# Side-chain changes in a nanobody designed against 3',5'-cyclic-nucleotide phosphodiesterase

The target is a 3',5'-cyclic-nucleotide phosphodiesterase from Hyphomicrobiaceae.

Target sequence, possibly a single domain: MNSIQRSGMVVAFVSAMGLSALLSGAHAQANCVKYGNLALKQAREYEQRKCGPMDARWSTDLKAHISWCSSVGPTQWRGELKKRAEVLSKCAG

Starting nanobody, numbered sequentially rather than by an antibody scheme: QVQLQESGGGLVQAGGSLRLSCKASGITVSKLLITWYRQAPGKERELVALIVDPSRRLTVDSVKGRFTISRDNVQNTVYLEMNNLKPEDTAVYYCNADDLYGSEEYWGQGTQVTVSS

Co-folded model of the target and the binder:
């Protein structure tokens, strides 16, 4: 069973390039579970501090965060963590 | 500066138990998402468990029911209780932290766990 990205499952075509993609895919999925839990923590803090309106960035839907992370690259999901962190650091405690 | 220090590794027989500790300094542990990773020789580092708060903890399927992650805010420490250890659990275990407000990532030096058959 080799990777092609689909809902929580990695399926790939076997080739020289496919082997590297398989290893990266498994690592990327683990990172997105971690991302999702951090994003949820940020969203709940934002809600608890009443920092502003709840929108998609601040969703408390863990699966939505994981799914989004899986659809983008590390630069994008690291950037989203930073954006939330910056807002939280400025929110009046 | 934020520092993480792992301890509690060692040599244990299959079926045995160990408790790993990740002590944080320079920041309160409640402001961190703490993740335990492990890396066996010749393999990629893999996520084992994470804790956001006492109500949101996760362990990967291969260790579910055997490993438990917990946090002690007084000791500023996160623990990984490892029970019913198997030879495939042999690895260097790393503590990793993500800061809620800075998106900074921190790593400990690692602690060796060796499970003899």
């Amino acid at each position: 069973m080799n990777s092609i990205q689909r809902s929580g499952m990695v399926v790939a075509f076997v080739s020289a390039m496919g082997l590297s993609a398989l290893l990266s895919g498994a690592h990327a999925q683990a990172n997105c579970v971690k991302y999702g839990n951090l994003a949820l923590k940020q969203a709940r803090e934002y809600e608890q501090r009443k920092c502003g309106p709840m929108d998609a960035r601040w969703s408390t839907d863990l699966k939505a965060h994981i799914s989004w992370c899986s659809s983008v690259g590390p630069t994008q999901w690291r950037g989203e963590l930073k954006k939330r962190a910056e807002v939280l650091s400025k929110c009046a405690g | 500066q934020v520092q993480l220090q792992e301890s509690g590794g060692g040599l244990v027989q299959a079926g045995g138990s160990l408790r790993l500790s990740c002590k944080a300094s320079g920041i309160t542990v409640s402001k961190l998402l703490i993740t335990w990773y492990r890396q066996a020789p010749g393999k990629e580092r893999e996520l084992v468990a994470l804790i956001v708060d006492p109500s949101r903890r996760l362990t990967v399927d291969s260790v579910k029911g055997r490993f438990t992650i917990s946090r002690d805010n007084v000791q500023n420490t996160v623990y990984l209780e490892m029970n019913n250890l198997k030879p495939e659990d042999t690895a260097v275990y790393y503590c990793n932290a993500d800061d809620l407000y800075g998106s900074e990532e921190y790593w400990g030096q690692g602690t060796q766990v060796t499970v003899s058959s």

All structures and binding outcomes here are computed, not measured.

## Contacts along the target's Val33–Arg49 stretch

After Leu50→Val in CDR2 and Asp98→Pro in CDR3, the binder is predicted to hold the target more loosely than the starting design, the initial running best. Leu50 originally rests against target Lys34 and Asn37, while Asp98 forms a salt bridge with Lys34 and touches Leu38. The variant cannot be placed reliably. Losing the charge pair is a plausible cause, but neither change is isolated.

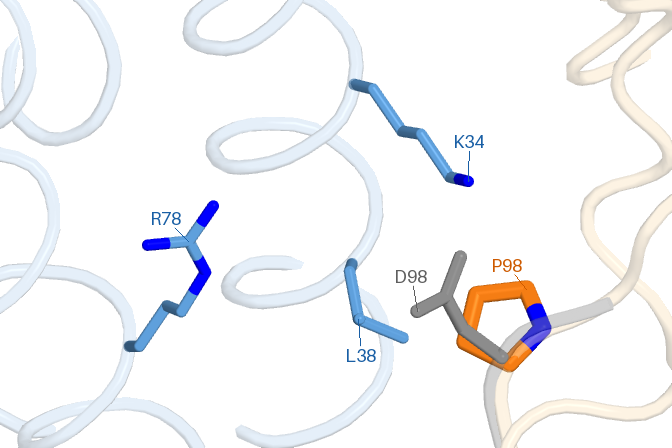
Asp98→Pro near target Lys34, Leu38 and Arg78, with the old side chain gray, the new one orange and target residues blue. Each close-up shows one of several predicted models, with close polar atoms joined by dashes; the text goes by what most predictions agree on, which may be fewer bonds.

Leu58→Ala with Leu100→Ile leaves predicted binding about level with the running best, and the pair is not kept. In CDR2, alanine gives up the contact with target Val33. In CDR3, isoleucine preserves the packing against target Lys41 and Gln42 and the backbone hydrogen bond to Gln42, and also reaches Glu45.

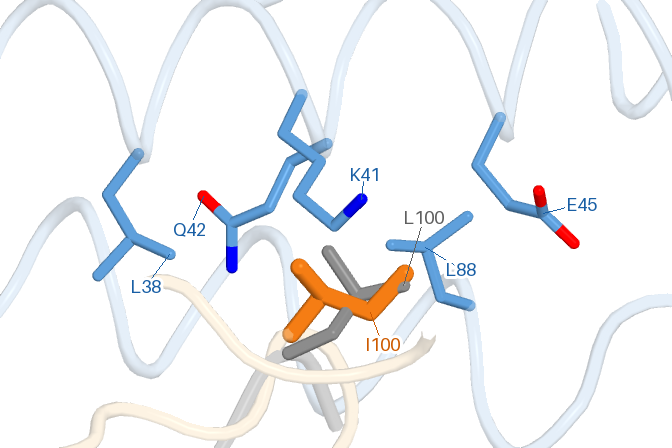
Leu100→Ile with target Lys41, Gln42 and Glu45.

For Leu58→Phe with Tyr101→Pro, the computed result is a large gain, and this design becomes the running best. The broader phenylalanine covers target Ala30 as well as Val33. In CDR3, proline gives up tyrosine's hydrogen bonds to target Glu45 and Arg49 and lies against Glu45 and Leu88. Elsewhere, contacts from binder Leu50 to target Asn37 and from Ser103 to Lys82 disappear, as does Val52's backbone hydrogen bond to target Lys41. Better nonpolar coverage or a stiffer loop may outweigh these losses.

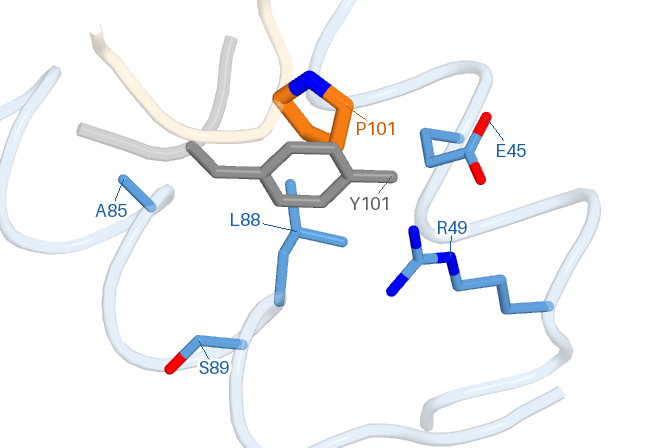
Tyr101→Pro with target Glu45, Arg49 and Leu88.

The Val52→Arg design looks like a step backward in the prediction. In CDR2, valine sits against target Asn37 and Lys41. Arginine hydrogen-bonds to Asn37 but brings its positive charge close to target Arg44, and binder Leu100 loses contact with target Leu38. Repulsion may cost more than the new bonds return, including a backbone hydrogen bond between binder Lys31 and target Lys41.

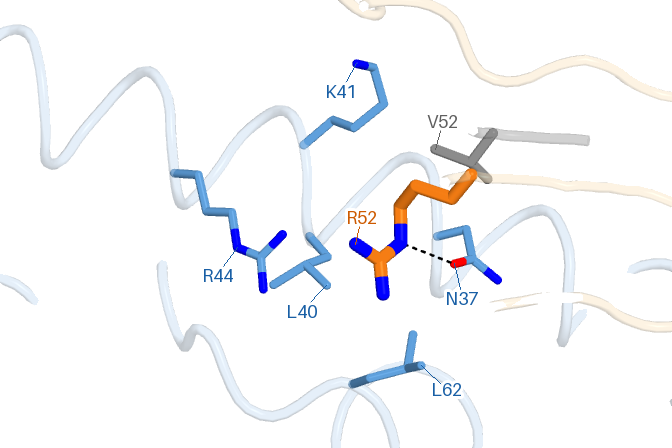
Val52→Arg with target Asn37, Lys41 and Arg44.

## CDR3 and its CDR2 neighbors

With Pro101→Arg and Ser103→Val, the binder is expected to hold on more loosely than the running best. Serine only grazes target Ala85, whereas valine settles against Lys82 and Ala85. Arginine, however, trades proline's packing on target Glu45 and Leu88 for a glancing contact with Ala85, which may account for the loss.

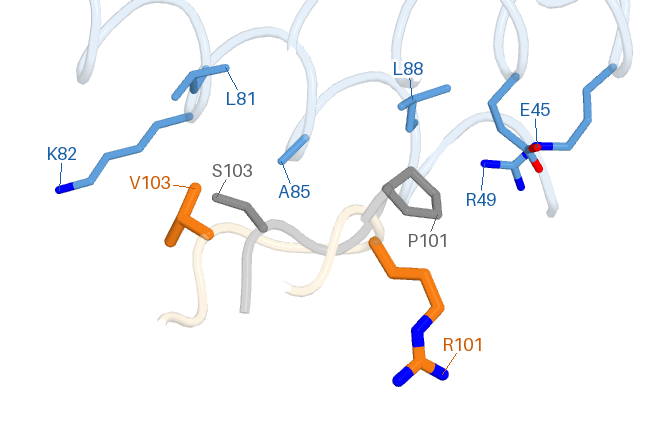
Pro101→Arg and Ser103→Val with target Glu45, Lys82, Ala85 and Leu88.

Glu105→Gln is a large predicted regression from the running best. This CDR3 glutamate only brushes target Lys34 in the running best, and the variant has no dependable bound arrangement, so the contacts do not explain the size of the drop. In the starting design, Glu105 forms salt bridges with target Lys34 and Arg78, suggesting that its negative charge matters near these basic residues.

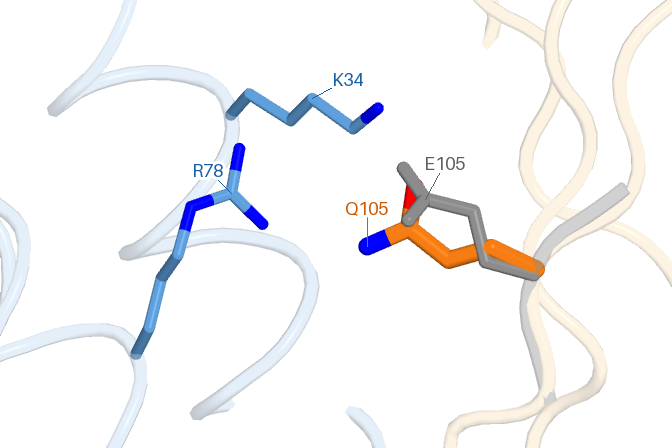
Glu105→Gln overlaid on the earlier design's pose, with target Lys34 and Arg78.

For Val52→Ala with Glu105→Ile, computed binding shows a heavy loss relative to the running best. Alanine shortens a side chain that meets target Asn37 and Lys41, and isoleucine removes the charge near Lys34. No reliable complex emerges. Given the glutamine result, losing Glu105 could be sufficient, so alanine's effect remains unknown.

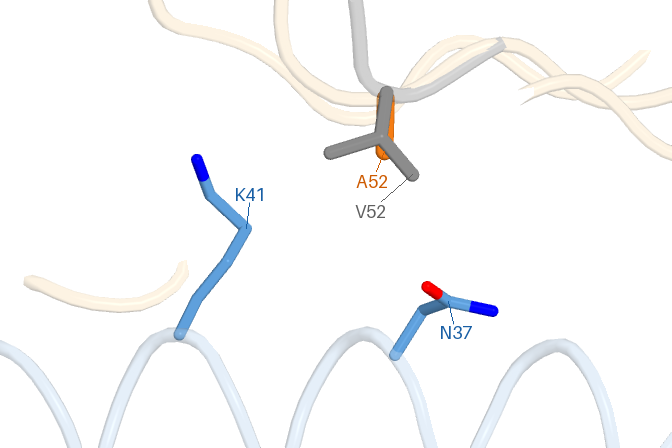
Val52→Ala overlaid on the earlier design's pose, with target Asn37 and Lys41.

The design combining Arg56→Leu and Asn96→His looks like a long step backward in modelled binding. Arg56 in CDR2 only skims target Asn37 and Leu40, while Asn96 in CDR3 hydrogen-bonds to target Lys34. The bulkier histidine may fit poorly beside that lysine, but the variant's placement is uncertain and the changes cannot be separated.

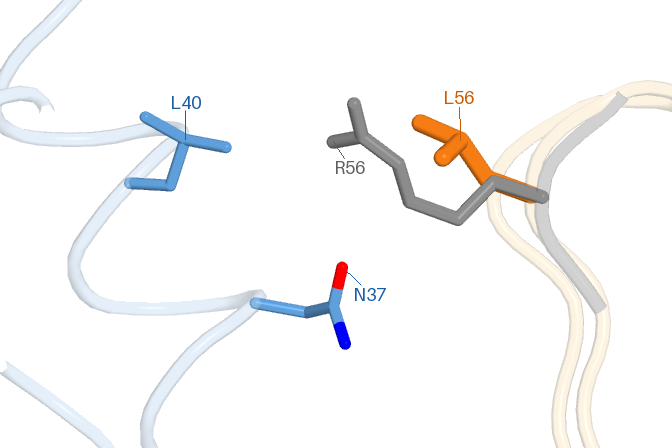
Arg56→Leu overlaid on the earlier design's pose, with target Asn37 and Leu40.

After Gly102→Leu, the binder is predicted to hold on about as tightly as the running best, and glycine stays. This CDR3 position lightly touches target Ala85, and leucine adds only a similarly faint contact with Ser89. The extra nonpolar surface apparently finds little to bury itself against.

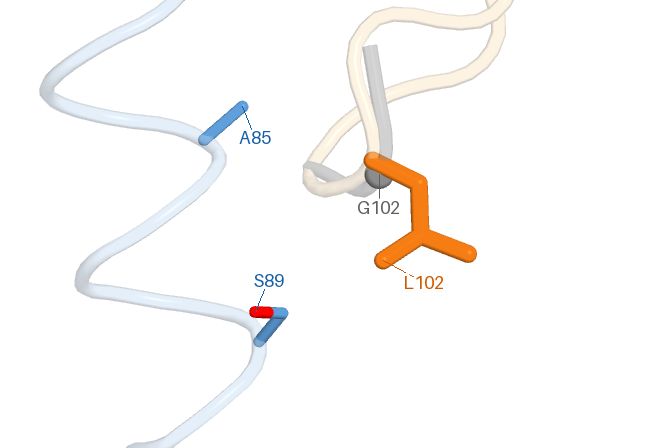
Gly102→Leu with target Ala85 and Ser89.

Arg56→Thr with Asp98→Tyr gives a large computed regression. Threonine replaces a residue in marginal contact with target Asn37 and Leu40, while tyrosine puts a bulky, neutral ring where aspartate pairs with target Lys34. As with Pro98, the binder has no trustworthy placement. This is consistent with a need for the salt bridge, although both designs carry a second change.

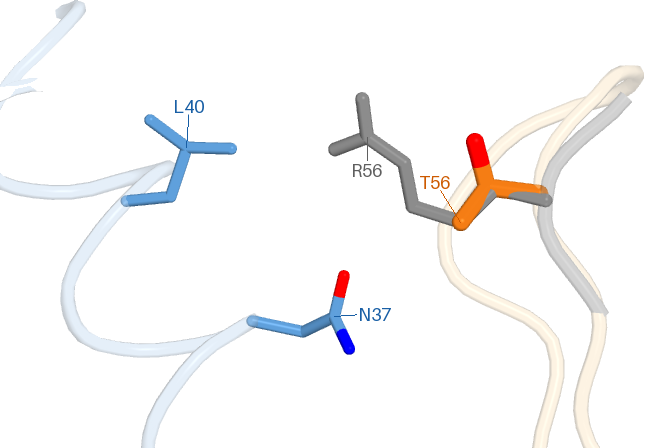
Arg56→Thr overlaid on the earlier design's pose, with target Asn37 and Leu40.

For Pro54→Asp with Ser103→Val, the predicted result is a gain, and both changes enter the running best. Neither residue at CDR2 position 54 makes a stable target contact. Valine turns serine's faint touch on target Ala85 into packing against Leu81 and Ala85, while binder Pro101 loses contact with target Glu45. The nonpolar fit may help, as may added negative charge facing a basic surface. Val103 also appears in the poorer Arg101 design, so it does not guarantee a gain.

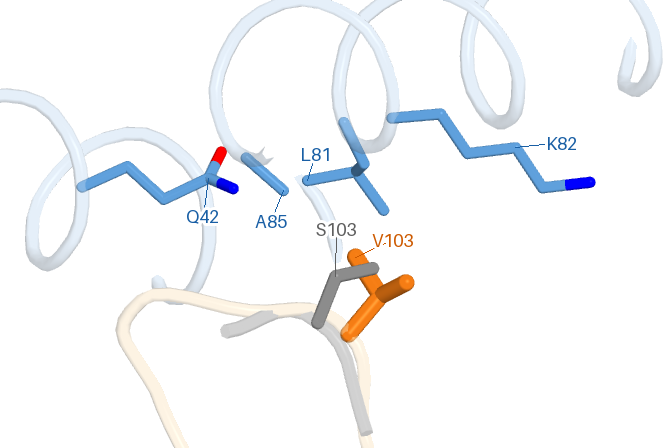
Ser103→Val with target Gln42, Leu81, Lys82 and Ala85.

## CDR2 opposite target Lys34, Asn37 and Arg44

The design pairing Lys31→Ser with Val52→Arg looks far worse than the running best in the prediction. In CDR1, a slight contact with target Lys41 becomes a backbone hydrogen bond. Arg52 again loses valine's contact with Lys41, bonds to target Asn37 and approaches Arg44. Binder Asp54 gains a salt bridge with target Arg44, but binder Leu47 and Phe58 both leave target Ala30. Repulsion and lost packing are plausible causes.

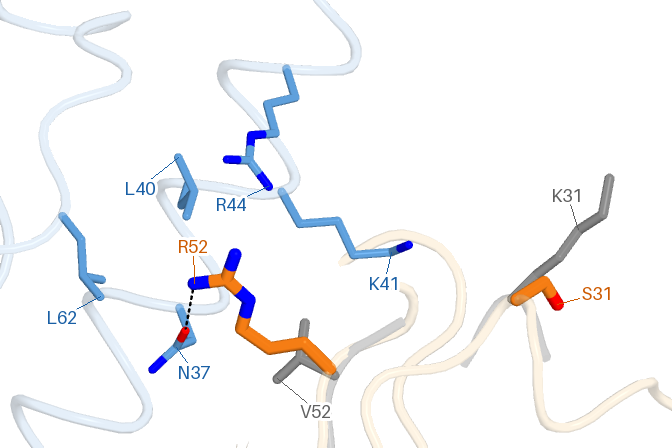
Val52→Arg and Lys31→Ser with target Asn37, Lys41 and Arg44.

After Leu50→Tyr, the binder is expected to hold on far more loosely than the running best. Leucine lies against target Lys34, whereas the tyrosine variant finds no convincing pose. The larger ring probably crowds the site around that lysine.

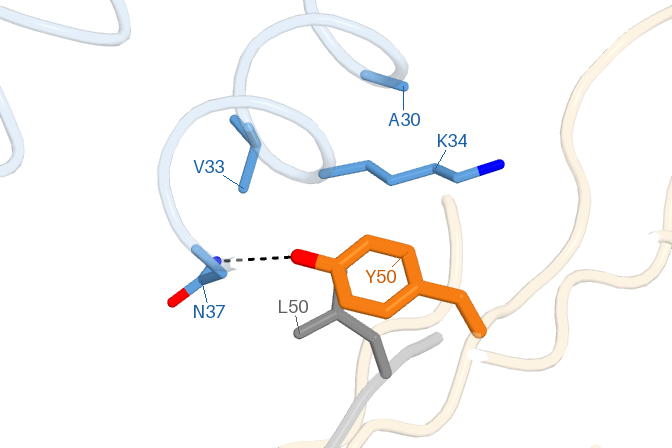
Leu50→Tyr with target Ala30, Val33, Lys34 and Asn37.

Val52→Arg alone, now in the presence of Asp54, is a predicted regression from the running best. Arginine once more exchanges packing on target Lys41 for a hydrogen bond to Asn37, close to the like charge of Arg44. The binder shifts, and its Phe58 leaves target Ala30. New links from binder Lys31, Glu46 and Asp54 to target Lys41, His27 and Arg44, respectively, do not appear to compensate.

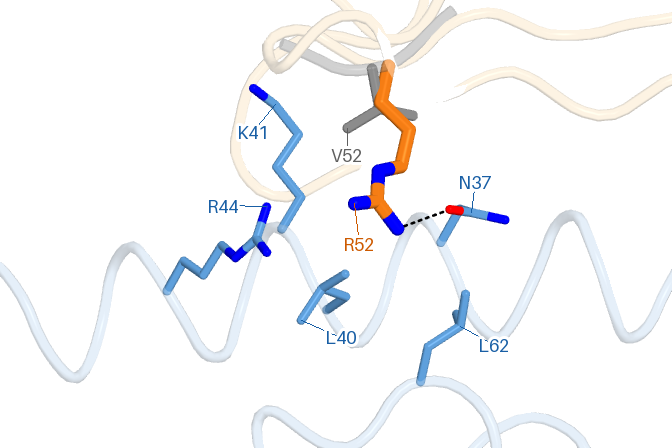
Val52→Arg with target Asn37, Leu40, Lys41 and Arg44.

For Val52→Ser, computed binding shows a gain, and serine is carried into the running best. It only grazes target Asn37, where valine presses against both Asn37 and Lys41. Binder Lys31 gains a backbone hydrogen bond to target Lys41 and Asp54 a salt bridge with target Arg44, although Val103 leaves target Leu81. Both new bonds also occur with Arg52, so serine's advantage may be that it permits them without adding bulk or positive charge.

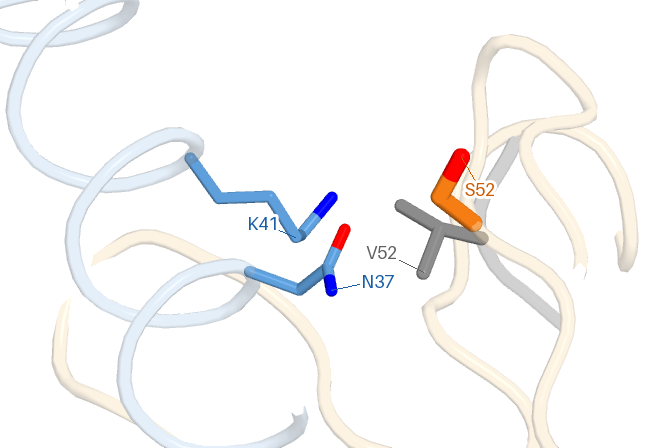
Val52→Ser with target Asn37 and Lys41.

The design with Arg56→Thr and Pro101→Arg looks like a major step backward in predicted binding. In the running best, Arg56 hydrogen-bonds to target Asn37 and rests on Leu62, despite lying near Arg44. Threonine keeps only a weak touch on Asn37. Arg101 loses proline's packing on target Leu88 and scarcely reaches Glu45, and binder Thr35 loses its hydrogen bond to target Lys34. Either change could contribute.

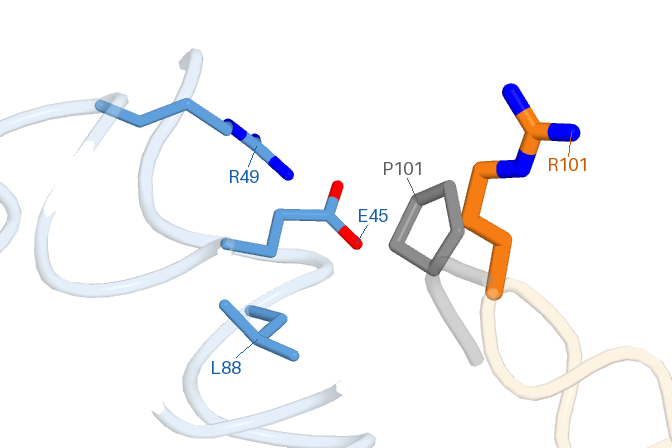
Pro101→Arg with target Glu45, Arg49 and Leu88.

## The whole interface

The best design overall carries Val52→Ser, Pro54→Asp, Leu58→Phe, Tyr101→Pro and Ser103→Val. It is predicted to bind far better than the starting design, with a confidently modelled interface.

Final sequence: QVQLQESGGGLVQAGGSLRLSCKASGITVSKLLITWYRQAPGKERELVALISDDSRRFTVDSVKGRFTISRDNVQNTVYLEMNNLKPEDTAVYYCNADDLPGVEEYWGQGTQVTVSS

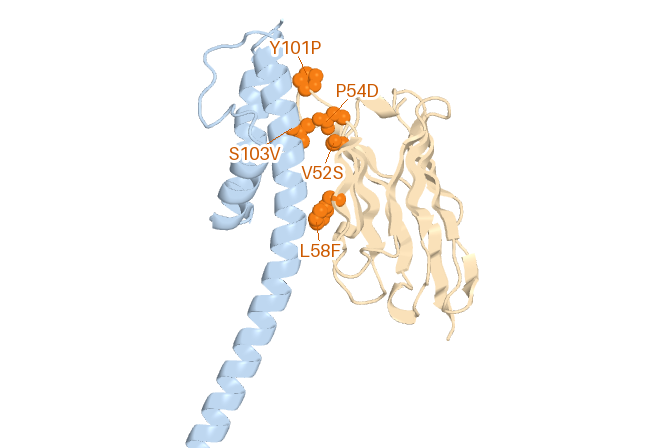
The whole final complex, with the target pale blue, the binder pale orange and side chains that differ from the start shown as orange spheres.

The predictions favor a binder that closely surrounds target Lys34. Binder Thr35, Tyr37 and Asn96 supply hydrogen bonds, Asp98 supplies a salt bridge, and Leu33, Leu47 and Leu50 provide aliphatic packing. They also favor keeping the acidic Glu105, despite its sparse contacts.

Near target Lys41 and Arg44, the preferred binder has a small serine at 52 and aspartates at 53 and 54 to pair with those charges. Its Lys31 makes a backbone hydrogen bond to target Lys41, and its long Arg56 reaches target Asn37 and Leu62. Nonpolar side chains complete the interface: Phe58 on target Ala30 and Val33, Leu100 on Lys41 and Gln42, Pro101 on Leu88, and Val103 on Gln42. Support for Asp54, Phe58, Pro101 and Val103 comes only from paired changes.

The predictions most clearly disfavor arginine at binder position 52, tyrosine at 50 and loss of the charge at 105. Less directly, they argue against replacing Asp98, Asn96 or Arg56, and against arginine at 101.